Target, a bacterial DUF3024 domain-containing protein: MYSIIAALHDSNCFSSVQVIEFIDEESVKLLKIRATLTDKSLLYIMELATYDYQKYSYHWQKENGELIIRWDNKPHWKNISTFPHHRHDGENVLPSVRVSIEDVIKEINMRLEQIK

Starting binder, a nanobody (VHH) of 126 residues: EVQLVESGGGLVQPGGSLRLSCAASGFSLSGLHFIHWVRRAPGKGEELVARISQALGLTYYADSVKGRFTISADISKNTAYLQMNSLRVEDTAVYYCARPGPGILFTPRPELLDHWGQGTLVTVSS

Computed backbone of the complex, before any changes:
Amino acid sequence: MYSIIAALHDSNCFSSVQVIEFIDEESVKLLKIRATLTDKSLLYIMELATYDYQKYSYHWQKENGELIIRWDNKPHWKNISTFPHHRHDGENVLPSVRVSIEDVIKEINMRLEQIK
Amino acid sequence: EVQLVESGGGLVQPGGSLRLSCAASGFSLSGLHFIHWVRRAPGKGEELVARISQALGLTYYADSVKGRFTISADISKNTAYLQMNSLRVEDTAVYYCARPGPGILFTPRPELLDHWGQGTLVTVSS
Repeated sequence: MYSIIAALHDSNCFSSVQVIEFIDEESVKLLKIRATLTDKSLLYIMELATYDYQKYSYHWQKENGELIIRWDNKPHWKNISTFPHHRHDGENVLPSVRVSIEDVIKEINMRLEQIK
Repeated sequence: EVQLVESGGGLVQPGGSLRLSCAASGFSLSGLHFIHWVRRAPGKGEELVARISQALGLTYYADSVKGRFTISADISKNTAYLQMNSLRVEDTAVYYCARPGPGILFTPRPELLDHWGQGTLVTVSS
């Protein structure tokens, strides 16, 4: 949980980080974050861990709400080779391994560099 | 009510040291929020100097002060500190401590900070 906040803090691409939900108990860890990037796009982060399972969502969108990329592990896409892990790139659902916040930040920086 | 009160400013020669204090009330420095130190030099805008969250164990320093300034917090006194060493004439400014509004942990942009102290003047001059 704190490692996600540290990664956002150490990154140069965020103009603000807002904690929406923070539960740190023995049996349940939940983190929800709304991070605003310097280009005014938004990254919504949800990480839920119990001793039995993990759920995550990293949802990157434009200021106007248009999806750029979302990584999550919701079990809707059973035919994807990385099931339950996948990403939404615009309207396409593609394979993706379990991502870290560092992986997400790398992708964001790569996409922002391509937009000169 | 959130309040921040700075102290410790004064006149010092180049190469000297000062320690600024920021006493917080209405909230605890044991929370996740960062306390920010911001300075305003004469005729210049606001510059983020440093910020700390004691609970997260995280600090940040502007490049202009790295290696010379150290930010810290004492939870038992609910007070943040800025130790300023190797002071230069260009460090002359009014120094403010500040924090953002509820839920926002930190910002690199001083205009997004909601709660400000009254400021303490640091003058570096021979």

The site joined a helical stretch of the target, including Tyr2, Ile5, His9 and Asp10, to a strand running from Ser15 to Val19. Residues are numbered sequentially along each chain, without an antibody scheme. All structures and binding effects described here were computed, and none was measured.

At the start, the binder's CDR3 loop lay along the strand, with Gly103 and Leu105 hydrogen-bonded backbone to backbone with target Val19 and Val17. Binder Phe34, Arg51, Leu58 and Phe106 gathered around target His9. Each step made replacements in the template, meaning the best design up to that point.

## Step 1: positions 34, 59 and 108

Where F34Y/T59Q/P108H was made, predicted affinity was preserved. Binder Tyr34 and the backbone of Gln59 gained hydrogen bonds to target His9, while His108 and Phe106 formed backbone bonds with target Ser15 and Val17. However, binder Arg51 lost its bond to His9 and Leu56 left target Ile5, so gains and losses may have cancelled. The template was unchanged.

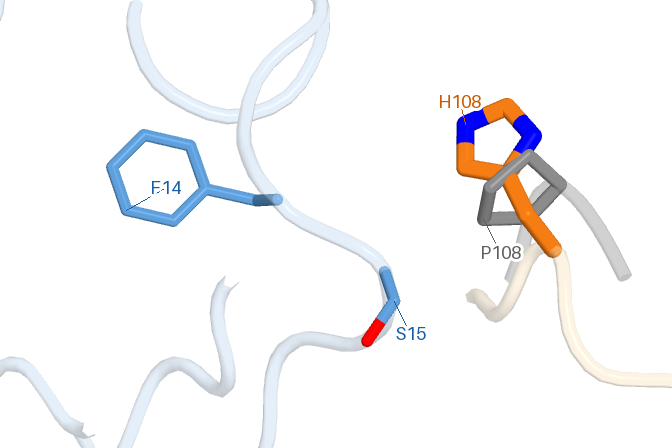
P108H beside target Phe14 and Ser15, with the old side chain gray, the new one orange and target residues blue. Only one of the repeated predictions is pictured each time, with dashes for its possible hydrogen bonds; the text follows the consensus of the predictions, so the two can differ.

## Step 2: positions 55, 103 and 107

A55S/G103E/T107D gave a binder predicted to be looser than the template, and was dropped. Binder Ala55 had grazed target Tyr2, while Gly103 and Thr107 had bonded to the target backbone at Val19 and Ser15. The variant could not be placed reliably. Acidic side chains may be costly to desolvate beside the strand, but no replacement was tested alone.

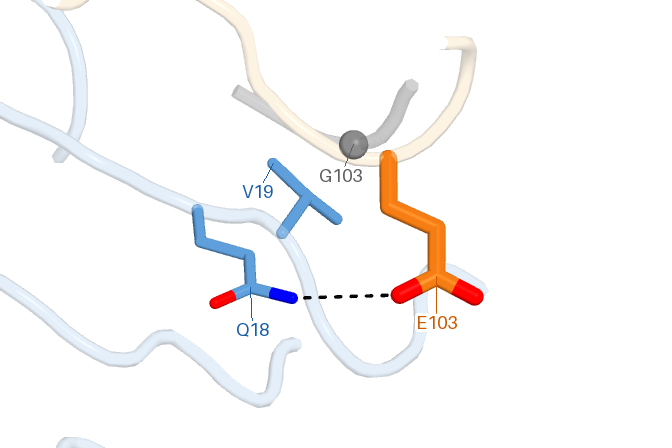
G103E near target Gln18 and Val19.

## Step 3: positions 32, 58 and 109

For L32Q/L58W/R109N, computed affinity diminished versus the template, which was kept. Binder Leu32 had rested against target Phe22, and Leu58 against Ala6 and His9, while Arg109 had only brushed Ser15. The new contacts were uncertain, although tryptophan might have been too bulky beside the helix.

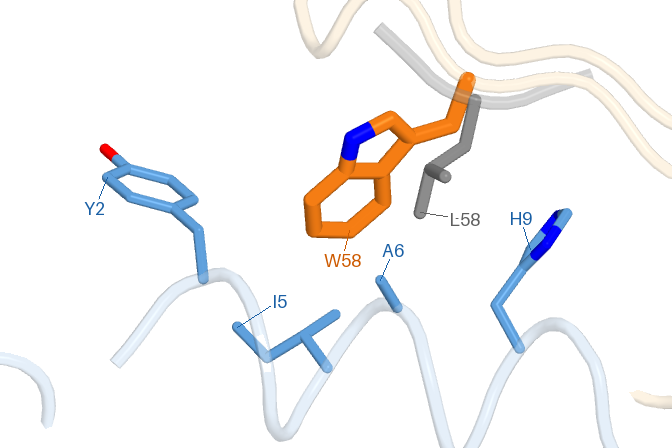
L58W with target Tyr2, Ile5, Ala6 and His9.

## Step 4: positions 31, 32 and 104

With G31D/L32H/I104V, the binder was expected to grip the target worse, and the template stayed. Binder Gly31 had lacked a steady partner, whereas Leu32 and Ile104 had met target Phe22 and Gln18. No dependable pose emerged. A more polar histidine or a shorter valine could have reduced that packing.

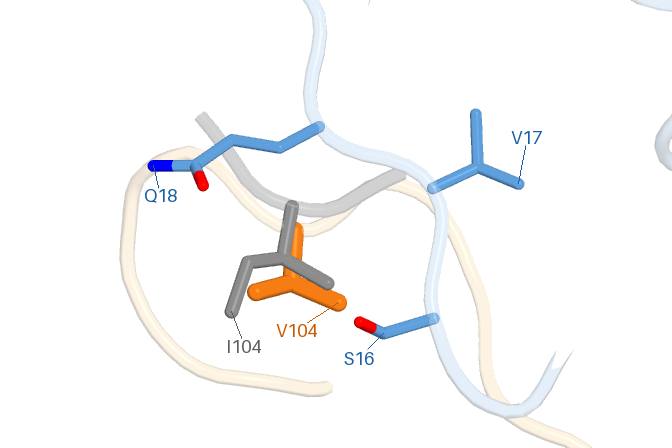
I104V alongside target Ser16, Val17 and Gln18.

## Step 5: positions 104, 106 and 107

Relative to the template, I104V/F106L/T107I weakened the modelled association, and it was set aside. It shortened the binder side chains that had met target Gln18, His9 and Val17, and removed the hydroxyl of Thr107, a residue bonded to the backbone of target Ser15. Any of these could have mattered, and the new arrangement was unresolved.

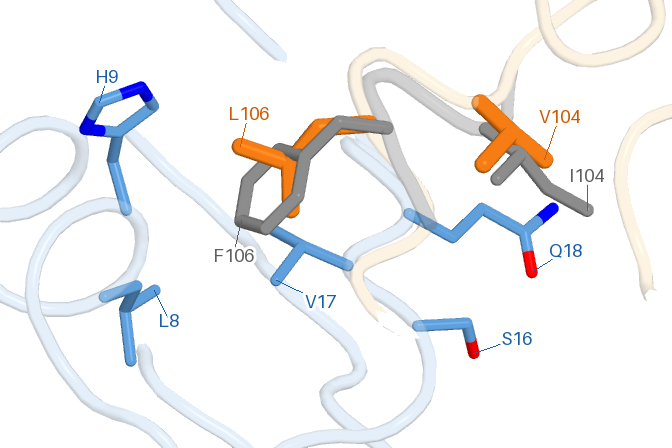
F106L and I104V with target Leu8, His9, Ser16, Val17 and Gln18.

## Step 6: position 108

The P108M variant was predicted to bind more tightly than the template, and took its place. Binder Pro108 had simply leaned on target Ser15, whereas Met108 kept that contact and added a backbone hydrogen bond. Binder Phe106 also gained a backbone bond to target Val17, although Leu56 lost touch with target Ile5.

Proline has no amide hydrogen and restricts the backbone. Its removal probably let CDR3 pair further along the strand, which would make the backbone more important here than the methionine side chain.

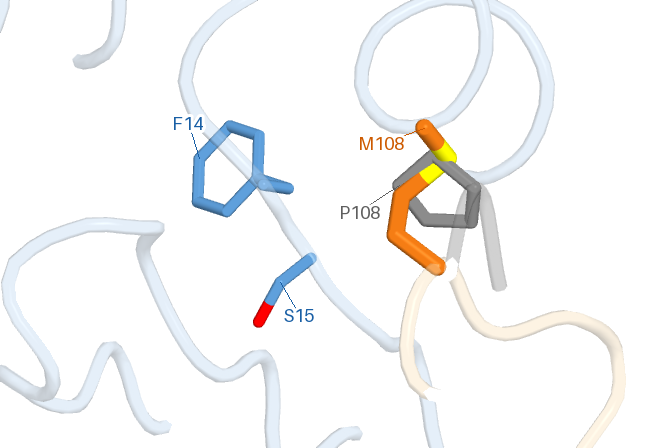
P108M next to target Phe14 and Ser15.

## Step 7: position 106

Where F106L was made, predicted affinity fell sharply, so the template kept Phe106. Its ring had lain against target His9 and Val17 while its backbone bonded to Val17, and the leucine variant had no trustworthy pose. Leucine is also hydrophobic, so this isolated replacement suggested that the size or flat aromatic face of phenylalanine mattered.

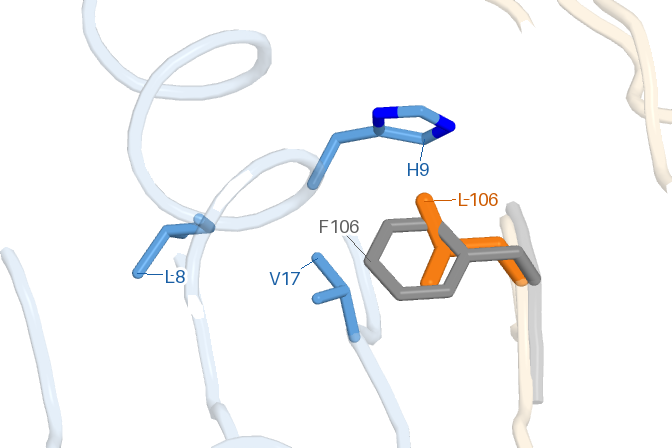
F106L among target Leu8, His9 and Val17.

## Step 8: positions 56 and 109

L56G/R109P was computed to be far looser than the template and was discarded. Binder Leu56 had contacted target Tyr2, and Arg109 had skimmed Ser15. The variant's placement was unclear. Glycine offers no side chain to the tyrosine, and proline may have distorted CDR3, but these effects could not be separated.

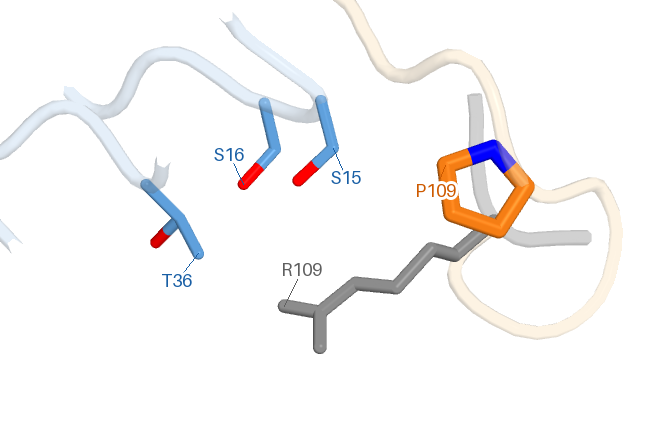
R109P near target Ser15, Ser16 and Thr36.

## Step 9: position 34

For F34I, expected affinity diminished greatly versus the template, which retained Phe34. This CDR1 residue had pressed against target His9, and with isoleucine no convincing complex was found. A branched aliphatic side chain probably could not reproduce the contact between the two rings.

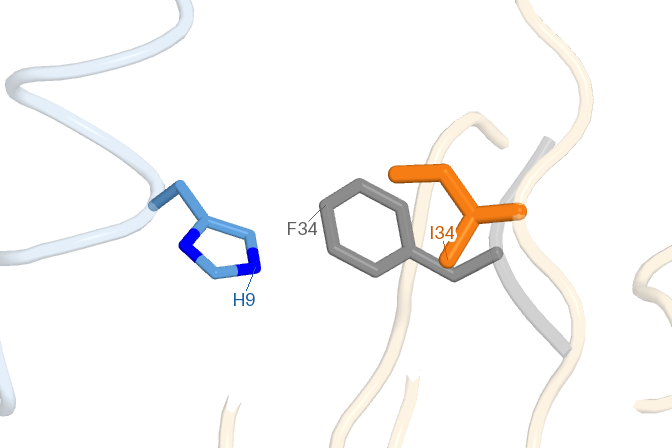
F34I beside target His9.

## Step 10: positions 34 and 107

With F34Y/T107R, the binder was predicted to grip much worse, and neither replacement was kept. Binder Phe34 had met target His9 and Thr107 the backbone of Ser15, but their successors could not be positioned with confidence. Tyr34 had been tolerated in step 1, which cast suspicion on the long, charged Arg107, although the accompanying replacements there could have masked a cost.

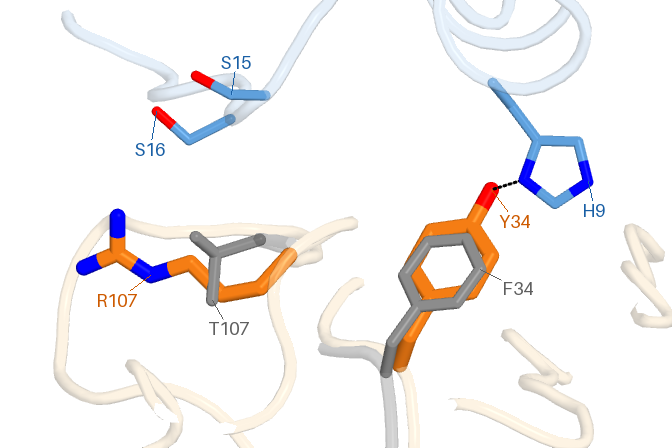
T107R and F34Y with target His9, Ser15 and Ser16.

## Step 11: positions 56 and 103

Relative to the template, L56Y/G103Y weakened the computed association and was not adopted. Binder Tyr56 reached target Ile5 as well as Tyr2, and Tyr103 added packing against Gln18 while keeping the backbone bond to Val19. Binder Leu32, which by then lay against target Tyr2, lost that contact. The contacts did not clearly explain the decline.

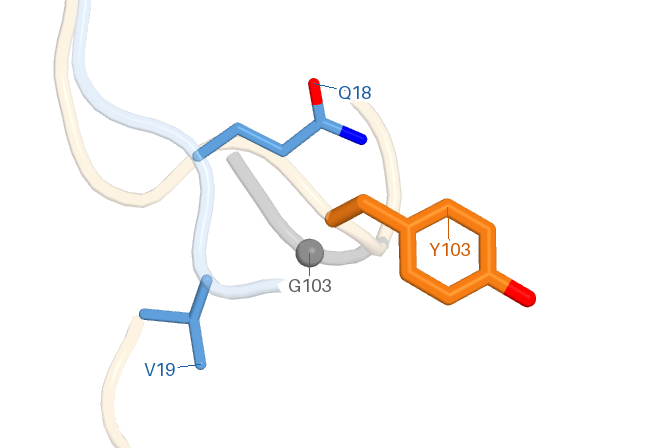
G103Y next to target Gln18 and Val19.

## Step 12: positions 58, 108 and 109

The L58T/M108D/R109H variant was modelled as binding more tightly, and became the template. Binder Thr58 gave up leucine's contact with target Ala6 but stayed against His9 and hydrogen-bonded to both His9 and Asp10. Asp108 preserved the backbone bond to target Ser15, and His109 packed and bonded there, where arginine had hardly reached. Binder Arg51 also settled against target His9, and Leu56 regained Ile5.

Compact polar side chains plausibly suited these polar partners, though no single replacement could be credited.

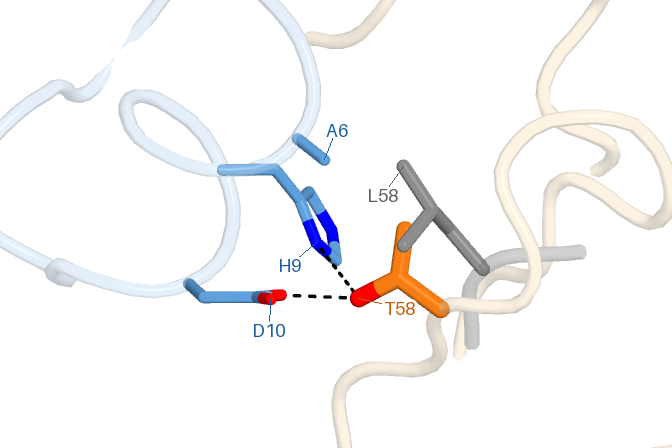
L58T facing target Ala6, His9 and Asp10.

## Step 13: leucines at 58, 108 and 109

Where T58L/D108L/H109L was made, predicted affinity held about level, and the template stayed. Binder Leu58 returned to target Ala6, while the hydrogen bonds from positions 58 and 109 disappeared, along with the packing just gained by Arg51 and Leu56. Leu108 kept the backbone bond to target Ser15. The lost bonds were apparently dispensable in this combination, and the contacts left the reason unclear.

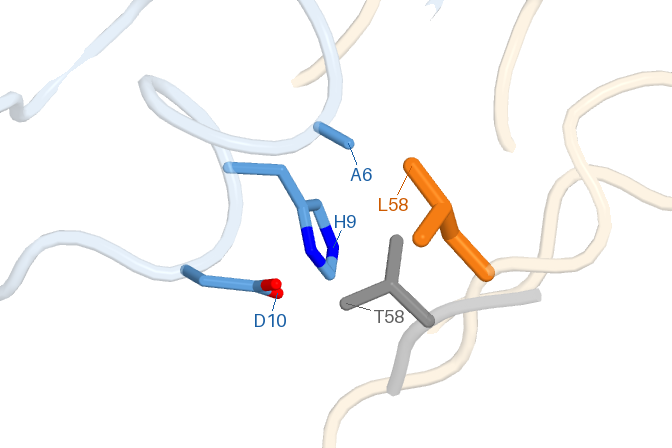
T58L beside target Ala6, His9 and Asp10.

## Step 14: positions 32, 59 and 112

L32R/T59I/L112I yielded a binder expected to be far looser than the template, and was rejected. Binder Leu32 had packed against target Tyr2, while Thr59 and Leu112 had only glancing contacts with His9 and Ser16. The variant had no reliable binding geometry. A charge at hydrophobic position 32 was one possible cause.

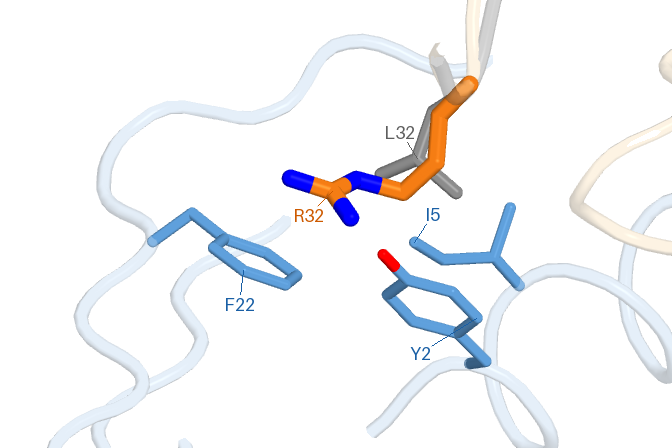
L32R, with the variant laid onto the earlier design's pose, near target Tyr2, Ile5 and Phe22.

## Step 15: positions 31 and 32

For G31D/L32I, computed affinity improved over the template, and both replacements were carried forward. Binder Ile32 met target Tyr2 as leucine had, and Asp31, like glycine, had no lasting target contact. The contacts therefore did not explain the gain, which might have reflected a subtly better fit or a less flexible CDR1.

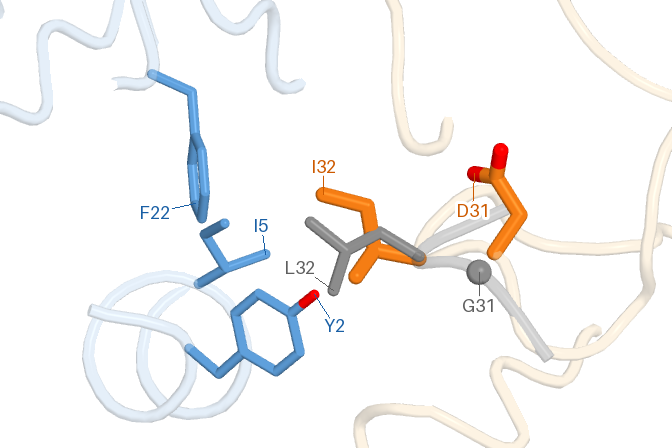
L32I and G31D with target Tyr2, Ile5 and Phe22.

## Step 16: position 114

With D114E, the binder was predicted to grip the target about the same. Neither side chain engaged the target steadily and the charge was conserved, which probably accounted for the neutral result. The template kept Asp114.

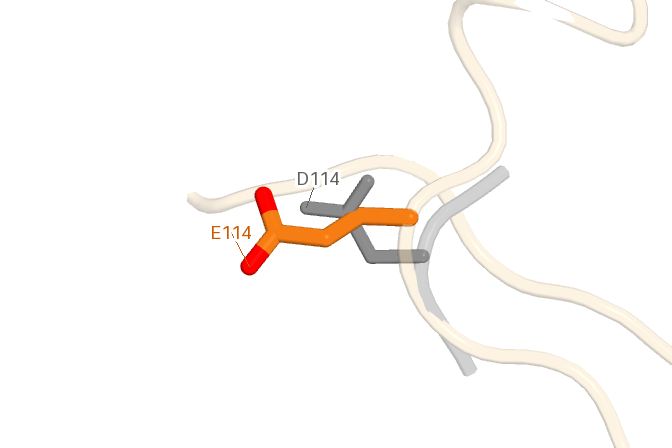
D114E, with no target residue close enough to be drawn.

## Step 17: positions 108, 109 and 113

Relative to the template, D108R/H109P/L113F greatly weakened the modelled association and was abandoned. Binder positions 108 and 109 lost their hydrogen bonds and packing with target Ser15, leaving Arg108 just brushing Ser15 and Thr38. Binder Thr58 also lost its bonds to target His9 and Asp10, while position 113 remained without a steady partner. As in step 8, Pro109 may have disturbed the loop, but it was never tested alone.

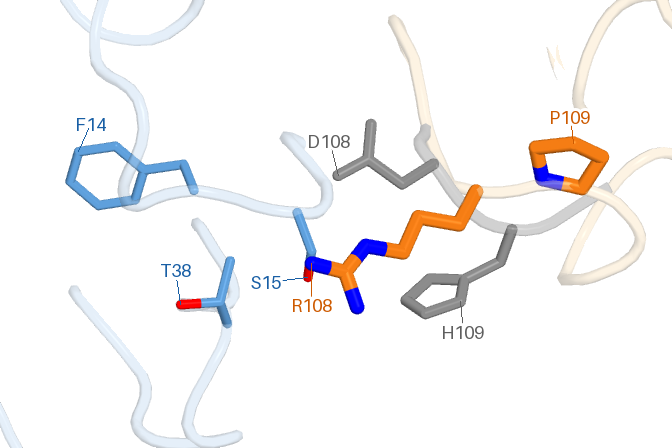
D108R and H109P near target Phe14, Ser15 and Thr38.

## Step 18: position 107

The T107L variant was predicted to bind far less tightly than the template, which was retained. Binder Thr107 by then touched target Ser15 and Ser16 only lightly. Leu107 packed against Ser16, but the bonds from binder Thr58 to target Asp10 and from binder His109 to target Ser15 were lost. The larger, nonpolar side chain may have shifted the binder on the site.

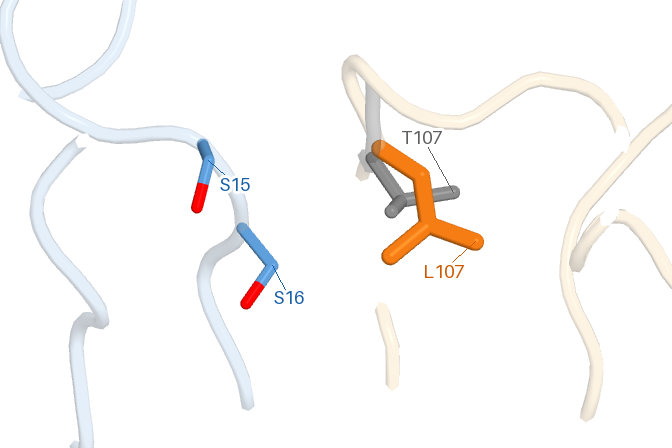
T107L alongside target Ser15 and Ser16.

## The resulting design

The best design overall came from step 15: EVQLVESGGGLVQPGGSLRLSCAASGFSLSDIHFIHWVRRAPGKGEELVARISQALGTTYYADSVKGRFTISADISKNTAYLQMNSLRVEDTAVYYCARPGPGILFTDHPELLDHWGQGTLVTVSS

It carried G31D/L32I/L58T/P108D/R109H and was predicted to bind far better than the starting nanobody, with moderate confidence in the modelled interface.

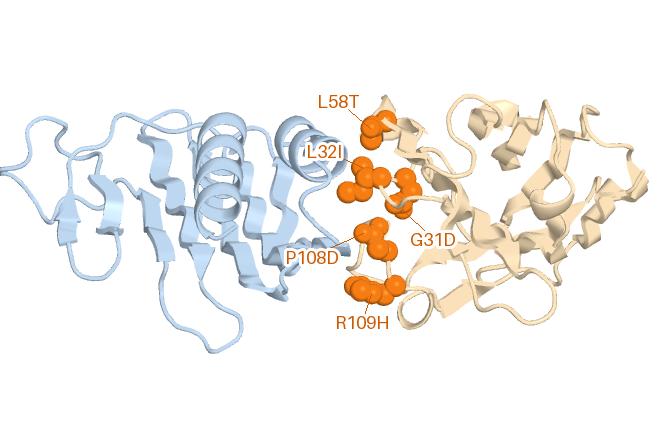
The whole final complex, with the target pale blue, the binder pale orange and side chains that differ from the start as orange spheres.

## What this target wants

The predictions favored a CDR3 that paired with the target strand, through backbone bonds from binder Gly103 to Val19, Leu105 and Phe106 to Val17, and position 108 to Ser15. Histidine, methionine, aspartate and leucine all supplied the bond at 108, whereas proline did not, nor did arginine beside Pro109. Binder Ile104 covered target Gln18, and small, polar Thr107 fared better than every variant that replaced it.

On the helix, the predictions favored aromatic rings at binder positions 34 and 106 against target His9, with Arg51 bonding alongside, and aliphatic side chains at 32 and 56 against target Tyr2. Binder Thr58, Asp108 and His109 were favored as a group, although leucines there did about as well.

The clearest things to avoid were F34I, F106L and T107L, each of which alone caused a large predicted loss. Polar or charged residues at binder position 32, larger residues at 103 and proline at 109 also looked unfavorable, but were seen only in combination with other replacements.